Student: What surface does this minibinder cover? Its target is an autotransporter outer membrane beta-barrel domain-containing protein from Mesorhizobium, possibly just one domain of it.

Target sequence: MLPGFASGIRVGGIRALSISGTPVTTATEDSAYAGFTAVASGGTLPYTYSLVGLWPPGITVNSGSGAVSGTPTTPGTYASLSVRVTDGVAATADLAAFTITVAVSGATSQAMTPSAYVNSNGPRQSMLPGTFINEA

Starting binder: LNFILNRMKRKLKDLAKNMGNKKEAEKVIDEYAKKLKDAVEKGDKKEVIKILQDMEDELIDLGLDEKKVPQVLNETYADIYQ

A model of the two together, with the target as the first chain:
């Protein structure tokens, strides 16, 4: 038994919590995001993974494995995204921030944004000249 | 449980396969797997976490990849409790 080794305590064994991964920065609406896995090391087991920022709806992370996957449903440019690991003593580390661009599929009428018209700007009945009178 | 622990052992031994101290690393992996099994069967989740932490430190000290070891151990933890 070697001295020091037999102690079983590596007091410098507290390694800084870190996280790595290579984010996939492009996707297409309603198509499977290719995905990636964030990998943590150091810190204190166990790890929990979470998403940081306003991610495309439809993309999630597996909190135990760090796997990021899903199918985004809304085109757009999503900046300032990251994946966070939280360790067993609540320390955190984040991937370097990145942007995911979700492209329109061409067949999709995302002009459905004007449907927002329908539910909000809508016809609060003010209407003109009258109002809703033009029905009829 | 035995399936999860055997998978953990296989992955960790693969990380050690090209090392000069492969036999020592494999022995440590087997010893910790037995400790893990006992702690999980007792329902002592805090002990399981401590064993995984001690195992990580010892395997990294033996020279296993410090990025991949905790990935395997955390995957094992998630498999046991998720």
């Amino acid at each position: 038994m070697l001295p020091g080794f037999a102690s079983g305590i590596r007091v410098g064994g507290i390694r800084a919590l870190s996280i790595s991964g290579t984010p996939v920065t492009t996707a297409t609406e309603d198509s499977a995001y290719a995905g990636f896995t964030a990998v943590a090391s150091g810190g204190t087991l166990p790890y929990t993974y979470s998403l940081v920022g306003l991610w495309p709806p439809g993309i999630t992370v597996n909190s135990g494995s760090g796997a990021v996957s899903g199918t985004p449903t809304t085109p757009g440019t999503y900046a300032s995204l990251s994946v966070r690991v939280t360790d067993g003593v609540a320390a955190t580390a984040d991937l370097a921030a990145f942007t995911i661009t979700v492209a329109v599929s061409g067949a999709t009428s995302q002009a459905m944004t004007p449907s927002a018209y329908v539910n909000s700007n809508g016809p609060r009945q003010s209407m003109l000249p009258g109002t809703f009178i033009n029905e009829a | 449980l035995n399936f999860i622990l055997n998978r953990m052992k296989r992955k960790l031994k693969d990380l050690a396969k090209n090392m000069g101290n492969k036999k020592e690393a494999e022995k440590v992996i087997d010893e910790y797997a037995k400790k893990l099994k006992d702690a999980v069967e007792k329902g002592d989740k805090k002990e399981v976490i401590k064993i995984l932490q001690d195992m990580e430190d010892e395997l990294i000290d033996l020279g296993l990849d410090e990025k991949k070891v905790p990935q395997v151990l955390n995957e094992t933890y998630a498999d046991i409790y998720q």

Tutor: It covers the target's loop around Leu45, Pro46 and Tyr47, the strand carrying Val39 and Ser41, and Arg15 and Gly64 in other loops. The binder meets this surface with its third and fourth helices. Every structure and outcome here is a model's prediction, not an experimental measurement.

Student: What happens when the binder's Gln53, in helix 3, goes to Asn?

Tutor: The variant is predicted to bind more tightly and becomes the running best. Gln53 hydrogen-bonds to the backbone of the target's Leu45. Asn keeps that bond and also rests against Leu45, so the shorter amide probably fits this loop more snugly.

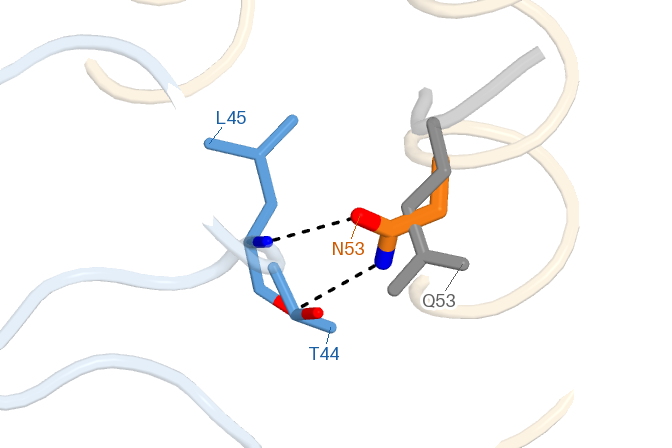
Gln53 to Asn beside the target's Thr44 and Leu45, with the old side chain gray, the new one orange and target residues blue. In every panel, a dashed line is a polar contact in that particular model; the discussion ignores those that don't recur across predictions.

Student: And Asn53 to Trp?

Tutor: That is a large predicted loss. Trp keeps the backbone bond and lies against the target's Thr44 and Leu45, but the binder's Glu56 loses Leu45 and its Pro70 loses Ser41. The bulky ring may push neighboring parts of the interface apart.

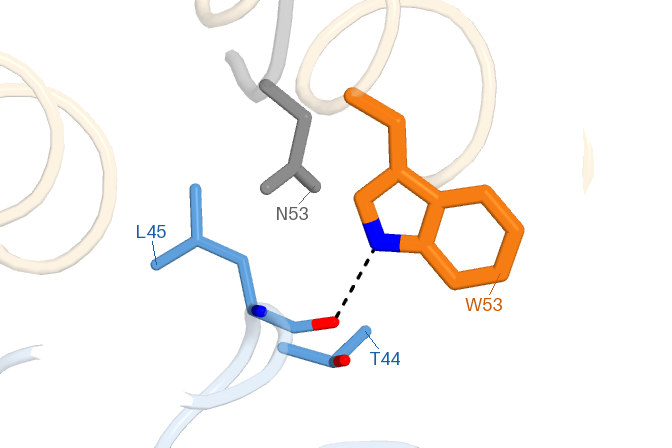
Asn53 to Trp, with the target's Thr44 and Leu45.

Student: Over in helix 4, what about Asn74 to Asp?

Tutor: It is predicted to bind far more weakly. Asn74 sits against the target's Leu45 and Tyr47 and hydrogen-bonds to the backbones of Tyr47 and Gly64. Asp keeps everything except the Gly64 bond. An amide can donate hydrogen bonds and a carboxylate cannot, which probably matters here.

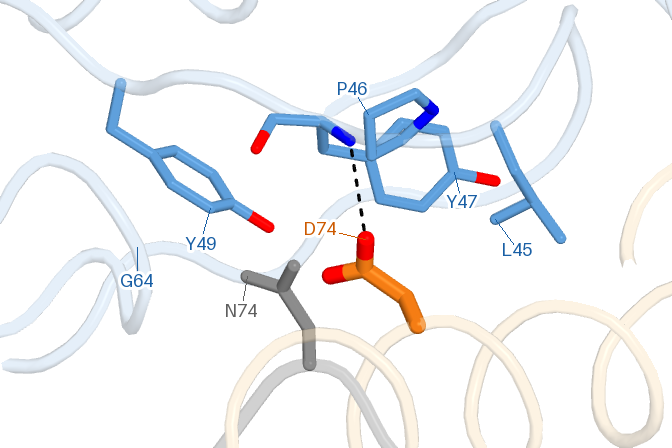
Asn74 to Asp, near the target's Leu45, Tyr47 and Gly64.

Student: Suppose we combine Asn53 to Ser, Glu56 to Trp, Gln71 to Ala and Gln82 to Asn.

Tutor: That makes a much poorer predicted binder, with no reliable placement on the target. In the running best, Asn53 and Glu56 touch the target's Leu45, Gln71 touches Val39, and the terminal Gln82 only grazes the stretch around Ser63. I can't separate the effects of these swaps.

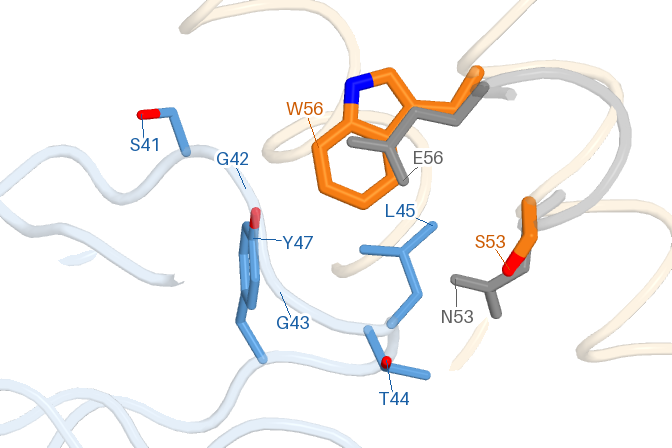
Glu56 to Trp and Asn53 to Ser, beside the target's Ser41, Thr44, Leu45 and Tyr47.

Student: How does Asn53 to Arg fare?

Tutor: It is predicted to destabilize the complex severely. Arg keeps the bond to the target's Leu45 backbone and touches both Thr44 and Leu45, so the contacts don't explain the drop. As with Trp, size may be the trouble.

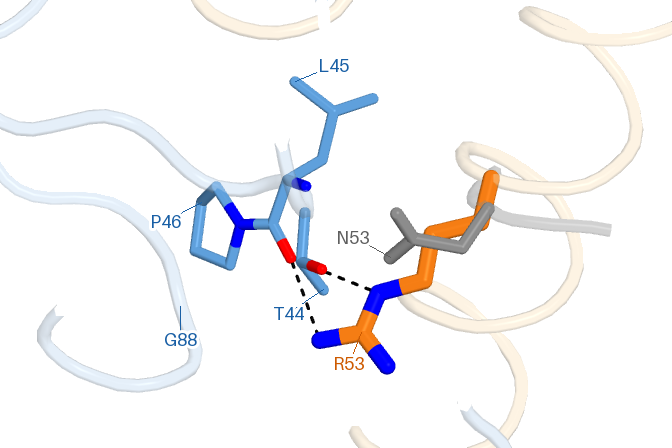
Asn53 to Arg, with the target's Thr44, Leu45, Pro46 and Gly88.

Student: What about Glu56 to Asp together with Pro70 to Ala?

Tutor: The pair gives a predicted gain, and both swaps enter the running best. Asp56, in helix 3, stays against the target's Leu45 and adds a salt bridge to Arg15. Ala70, in helix 4, touches Ser41 and Tyr47 as Pro did. The binder's Glu66 now reaches Arg15 and Ser41, and its Lys67 hydrogen-bonds to Ser20, though Gln71 leaves Val39. Better charge pairing or a more relaxed helix could be responsible, but neither swap appears alone.

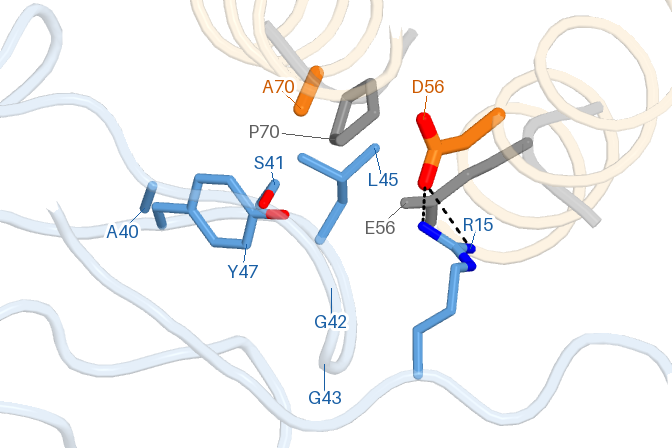
Pro70 to Ala and Glu56 to Asp, near the target's Arg15, Ser41, Leu45 and Tyr47.

Student: And Leu73 to Pro with Asn74 to Arg?

Tutor: Predicted binding is far weaker, and the model finds no dependable pose. Both original residues lie against the target's Leu45. Proline tends to disrupt a helix, and Arg is much longer than the amide that bonds to Tyr47 and Gly64, so either could be at fault.

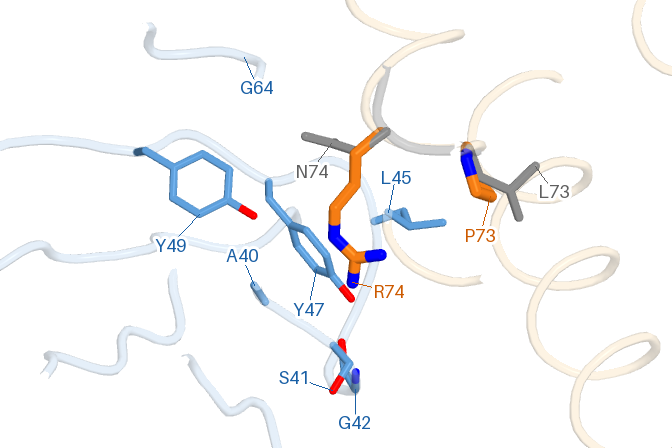
Asn74 to Arg and Leu73 to Pro, overlaid on the earlier design's pose beside the target's Leu45, Tyr47 and Gly64.

Student: What does Lys42 to Ala do, in helix 2?

Tutor: Predicted binding is essentially unchanged, so the running best keeps Lys. Neither side chain makes lasting contact with the target.

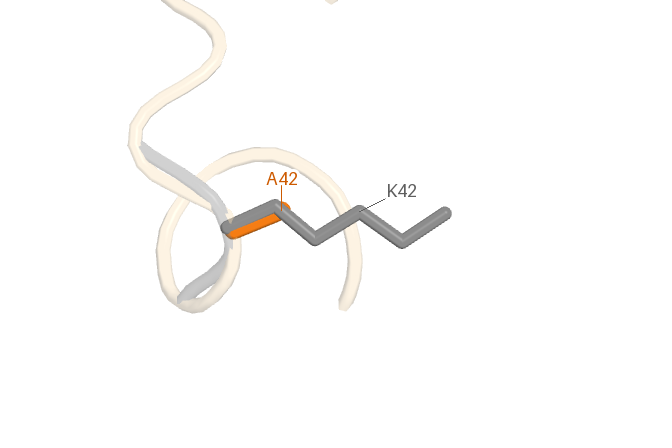
Lys42 to Ala, with the old binder overlaid on the new pose and no target residue near enough to draw.

Student: What about Leu73 to Tyr?

Tutor: This is a much poorer predicted binder, again without a trustworthy pose. The binder's Leu73 makes a hydrophobic contact with the target's Leu45, and that spot may not accommodate a larger, rigid ring with a polar tip.

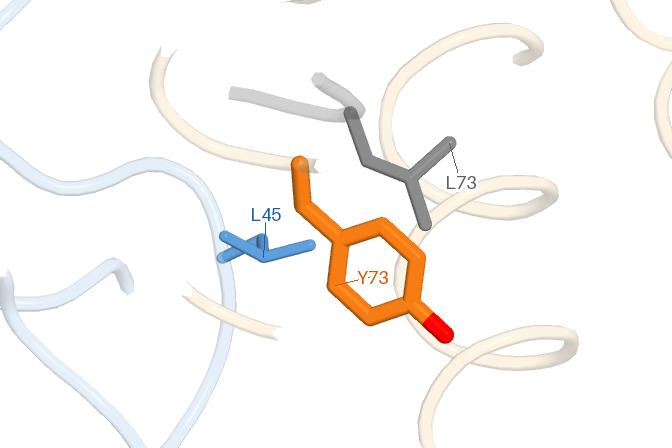
Leu73 to Tyr, beside the target's Leu45.

Student: Take Asn53 to Glu, Ile60 to Asp, Lys67 to Leu and Asn74 to Phe together.

Tutor: They bring a large predicted loss, and the binder's position becomes uncertain. The swaps replace the amides that bond to the target's backbone, the Lys that bonds to Ser20 and the Ile that brushes Arg15. Losing those amides is a plausible cause, but not an isolated one.

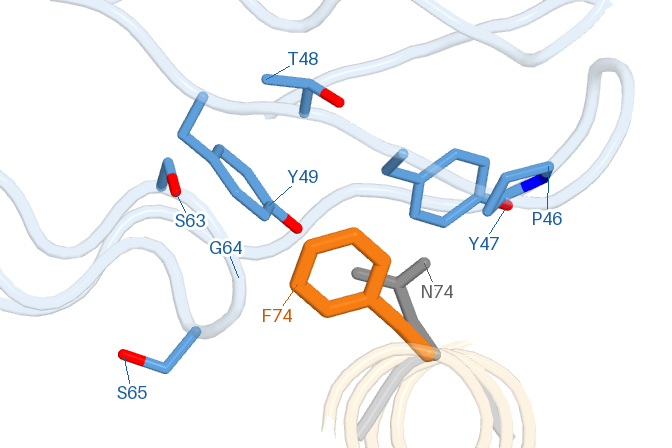
Asn74 to Phe, overlaid on the earlier design's pose near the target's Pro46, Tyr47, Tyr49 and Gly64.

Student: How does Asn74 to Asp fare now that the binder has Asp56 and Ala70?

Tutor: It is again predicted to destabilize the complex greatly. The bond to the target's Gly64 disappears while the Tyr47 bond survives, and the binder's Gln71 regaining Val39 doesn't compensate. The repeat strengthens the inference that this position needs a donor.

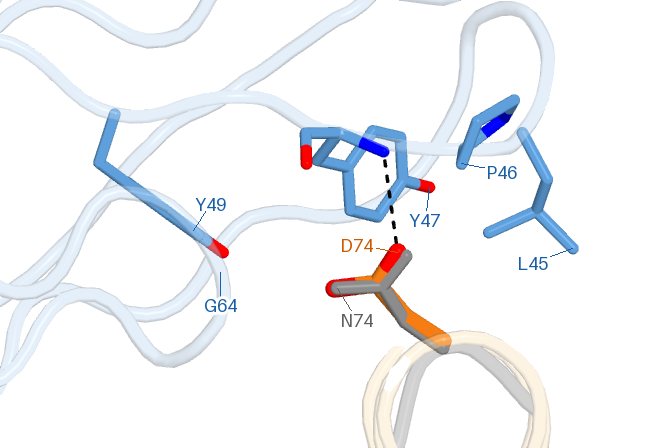
Asn74 to Asp, with the old binder overlaid on the new pose near the target's Leu45, Tyr47 and Gly64.

Student: What about Arg7 to Lys, Lys27 to Arg, Glu66 to Asp and Ala78 to Asn?

Tutor: This variant is predicted to bind more tightly, and all four swaps carry forward. Positions 7 and 27, in helices 1 and 2, have no stable contact with the target. In helix 4, Asp66 keeps the salt bridge to the target's Arg15 but leaves Ser41. Where Ala78 only skims Gly64, Asn settles against it and hydrogen-bonds to its backbone. That bond is an appealing explanation, though the credit belongs to the group.

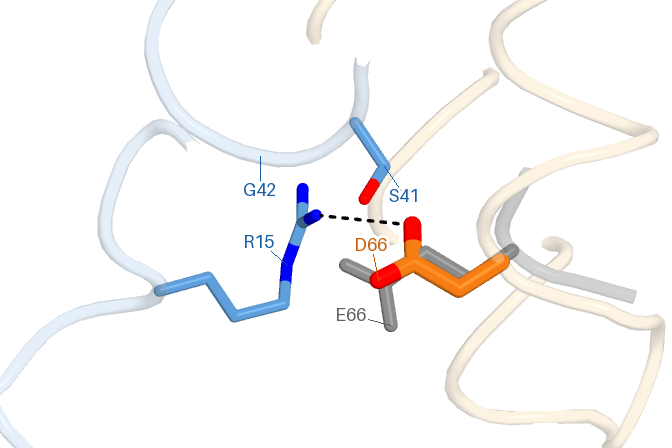
Glu66 to Asp, beside the target's Arg15, Ser41 and Gly42.

Student: What if Asn53 goes back to Gln?

Tutor: The variant is predicted to bind much more weakly. Gln keeps the bond to the target's Leu45 backbone but no longer nestles against Thr44 and Leu45. The binder's Ile49 also loses Pro46, and its Leu73 loses Leu45. Even one extra methylene seems to loosen the fit.

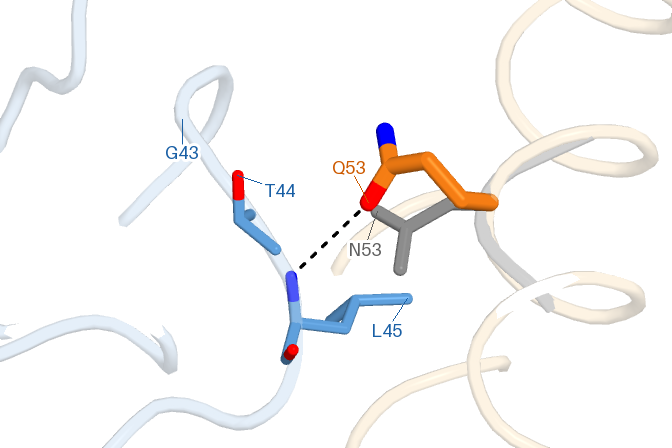
Asn53 to Gln, with the old binder overlaid on the new pose beside the target's Gly43, Thr44 and Leu45.

Student: Consider Asp57 to Arg, Asp66 to Leu, Lys67 to Arg and Ala70 to Leu.

Tutor: Together they make a far poorer predicted binder. Both Asp residues give up their salt bridges to the target's Arg15: Arg57 finds no regular partner, and Leu66 merely leans on it. Arg67 loses the Ser20 bond, and Leu70 touches Gly42 and Leu45 instead of Ser41 and Tyr47. Lost charge pairing probably contributes, though I can't apportion the blame.

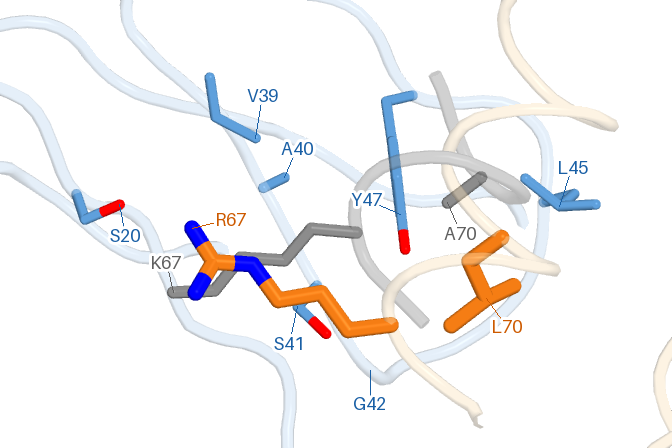
Ala70 to Leu and Lys67 to Arg, near the target's Ser20, Ser41, Gly42, Leu45 and Tyr47.

Student: And Ile49 to Val, Leu52 to Tyr, Asp66 to Leu and Lys67 to Leu?

Tutor: The predicted loss is large. In helix 3, Val49 loses the target's Pro46, and Tyr52 only brushes Leu45, as Leu did. Leu66 and Leu67 trade polar links to Arg15 and Ser20 for nonpolar contact with Ser41 and Val39. The binder's Asp61 gains salt bridges to Arg10 and Arg15, and its Ile60 settles against Arg15, but these additions don't rescue the variant.

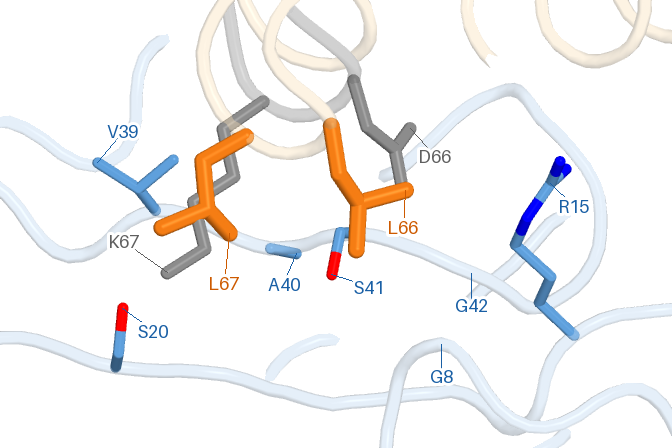
Lys67 to Leu and Asp66 to Leu, near the target's Arg15, Ser20, Val39 and Ser41.

Student: What does Leu52 to Tyr do alone?

Tutor: It is predicted to destabilize the complex sharply, so it could account for much of the previous loss. Either side chain hardly reaches the target's Leu45, but with Tyr the binder's Ile49 loses Pro46 while its Ile60 gains Arg15. The ring may shift helix 3, although the direct contacts explain little.

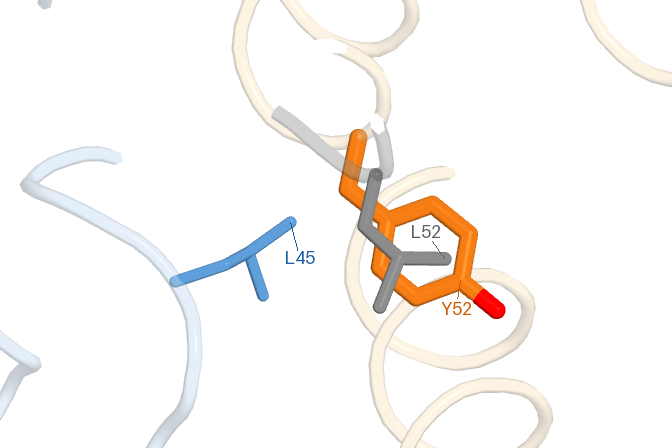
Leu52 to Tyr, beside the target's Leu45.

Student: How about Ile60 to Val, further along that helix?

Tutor: It is a better predicted binder and becomes the running best. Ile only grazes the target's Arg15, whereas Val rests against it, perhaps because a smaller side chain allows a closer approach. The binder's Ile49 loses Pro46 and its Asp66 loses the Arg15 salt bridge, so neither contact looks indispensable.

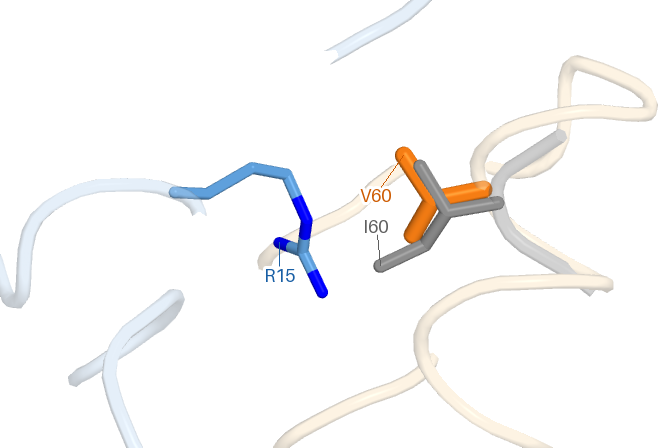
Ile60 to Val, beside the target's Arg15.

Student: What about Leu52 to Ala with Asp56 to Phe?

Tutor: Predicted binding is much weaker, and the binder shifts on the target. Ala52 remains at the fringe of the target's Leu45. Phe56 lies against Arg15, but the salt bridge and the Leu45 contact are gone. The binder's Ile49, Lys67 and Asn78 pick up packing against Pro46, Ser41 and Gly64, without making up the difference. Losing the acid may matter, but so may shrinking Leu52.

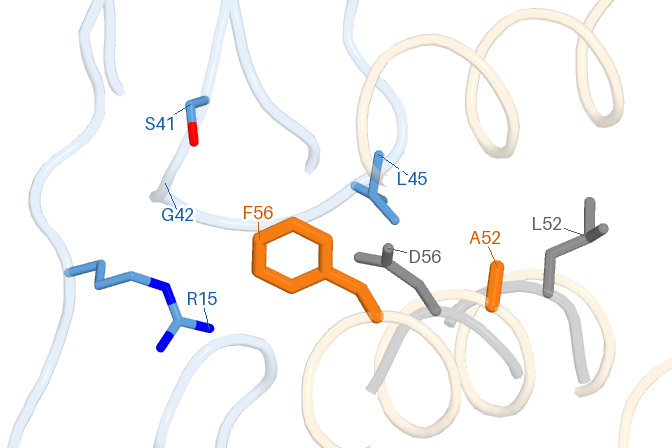
Asp56 to Phe and Leu52 to Ala, near the target's Arg15, Ser41 and Leu45.

Student: And Ala25 to Val, in helix 2?

Tutor: There is no real predicted change, and Ala stays. Neither residue has a persistent contact with the target.

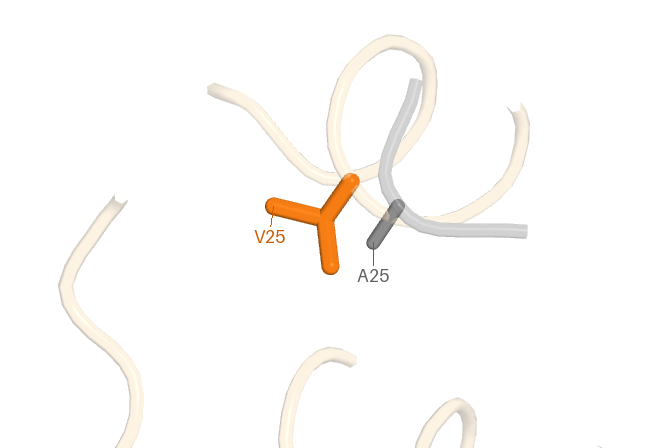
Ala25 to Val, with no target residue near enough to draw.

Student: Which design comes out best overall?

Tutor: The one that takes up Ile60 to Val. It also carries Lys7, Arg27, Asn53, Asp56, Asp66, Ala70 and Asn78. It is predicted to bind far more tightly than the starting binder, and its interface is modelled with confidence.

Final binder: LNFILNKMKRKLKDLAKNMGNKKEAERVIDEYAKKLKDAVEKGDKKEVIKILNDMDDELVDLGLDDKKVAQVLNETYNDIYQ

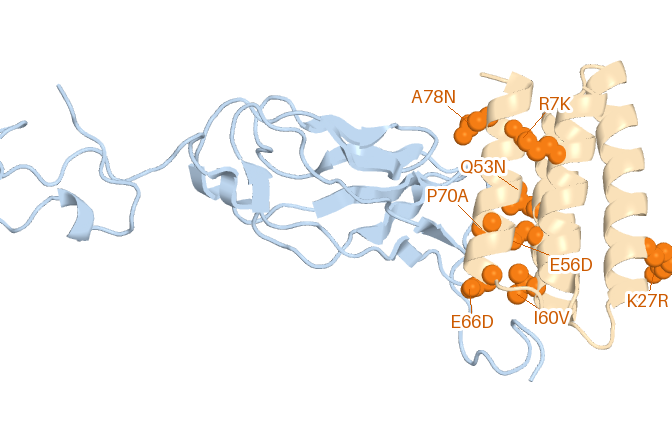
The whole final complex, with the target pale blue, the binder pale orange and side chains that differ from the start as orange spheres.

Student: So what does this target want from a binder?

Tutor: The predictions favor short amides that reach its loop backbone: Asn53 for the target's Leu45, Asn74 for Tyr47 and Gly64, and, less certainly, Asn78 for Gly64. Around them, the binder's Leu73 covers Leu45, Tyr77 lies on Pro46, a small Ala70 meets Ser41 and Tyr47, and Lys67 ends up against Val39. At the target's Arg15, they favor the acids Asp56 and Asp57 with a compact Val60 alongside, though the evidence for those acids comes from combined swaps.

They disfavor longer or bulkier side chains at binder position 53, Asp at 74, and Tyr at 52 or 73. The lone swaps in helix 2, away from the interface, make little difference. Above all, the predictions favor a close fit around the target's Leu45, and extra contacts elsewhere don't reliably make up for disturbing it.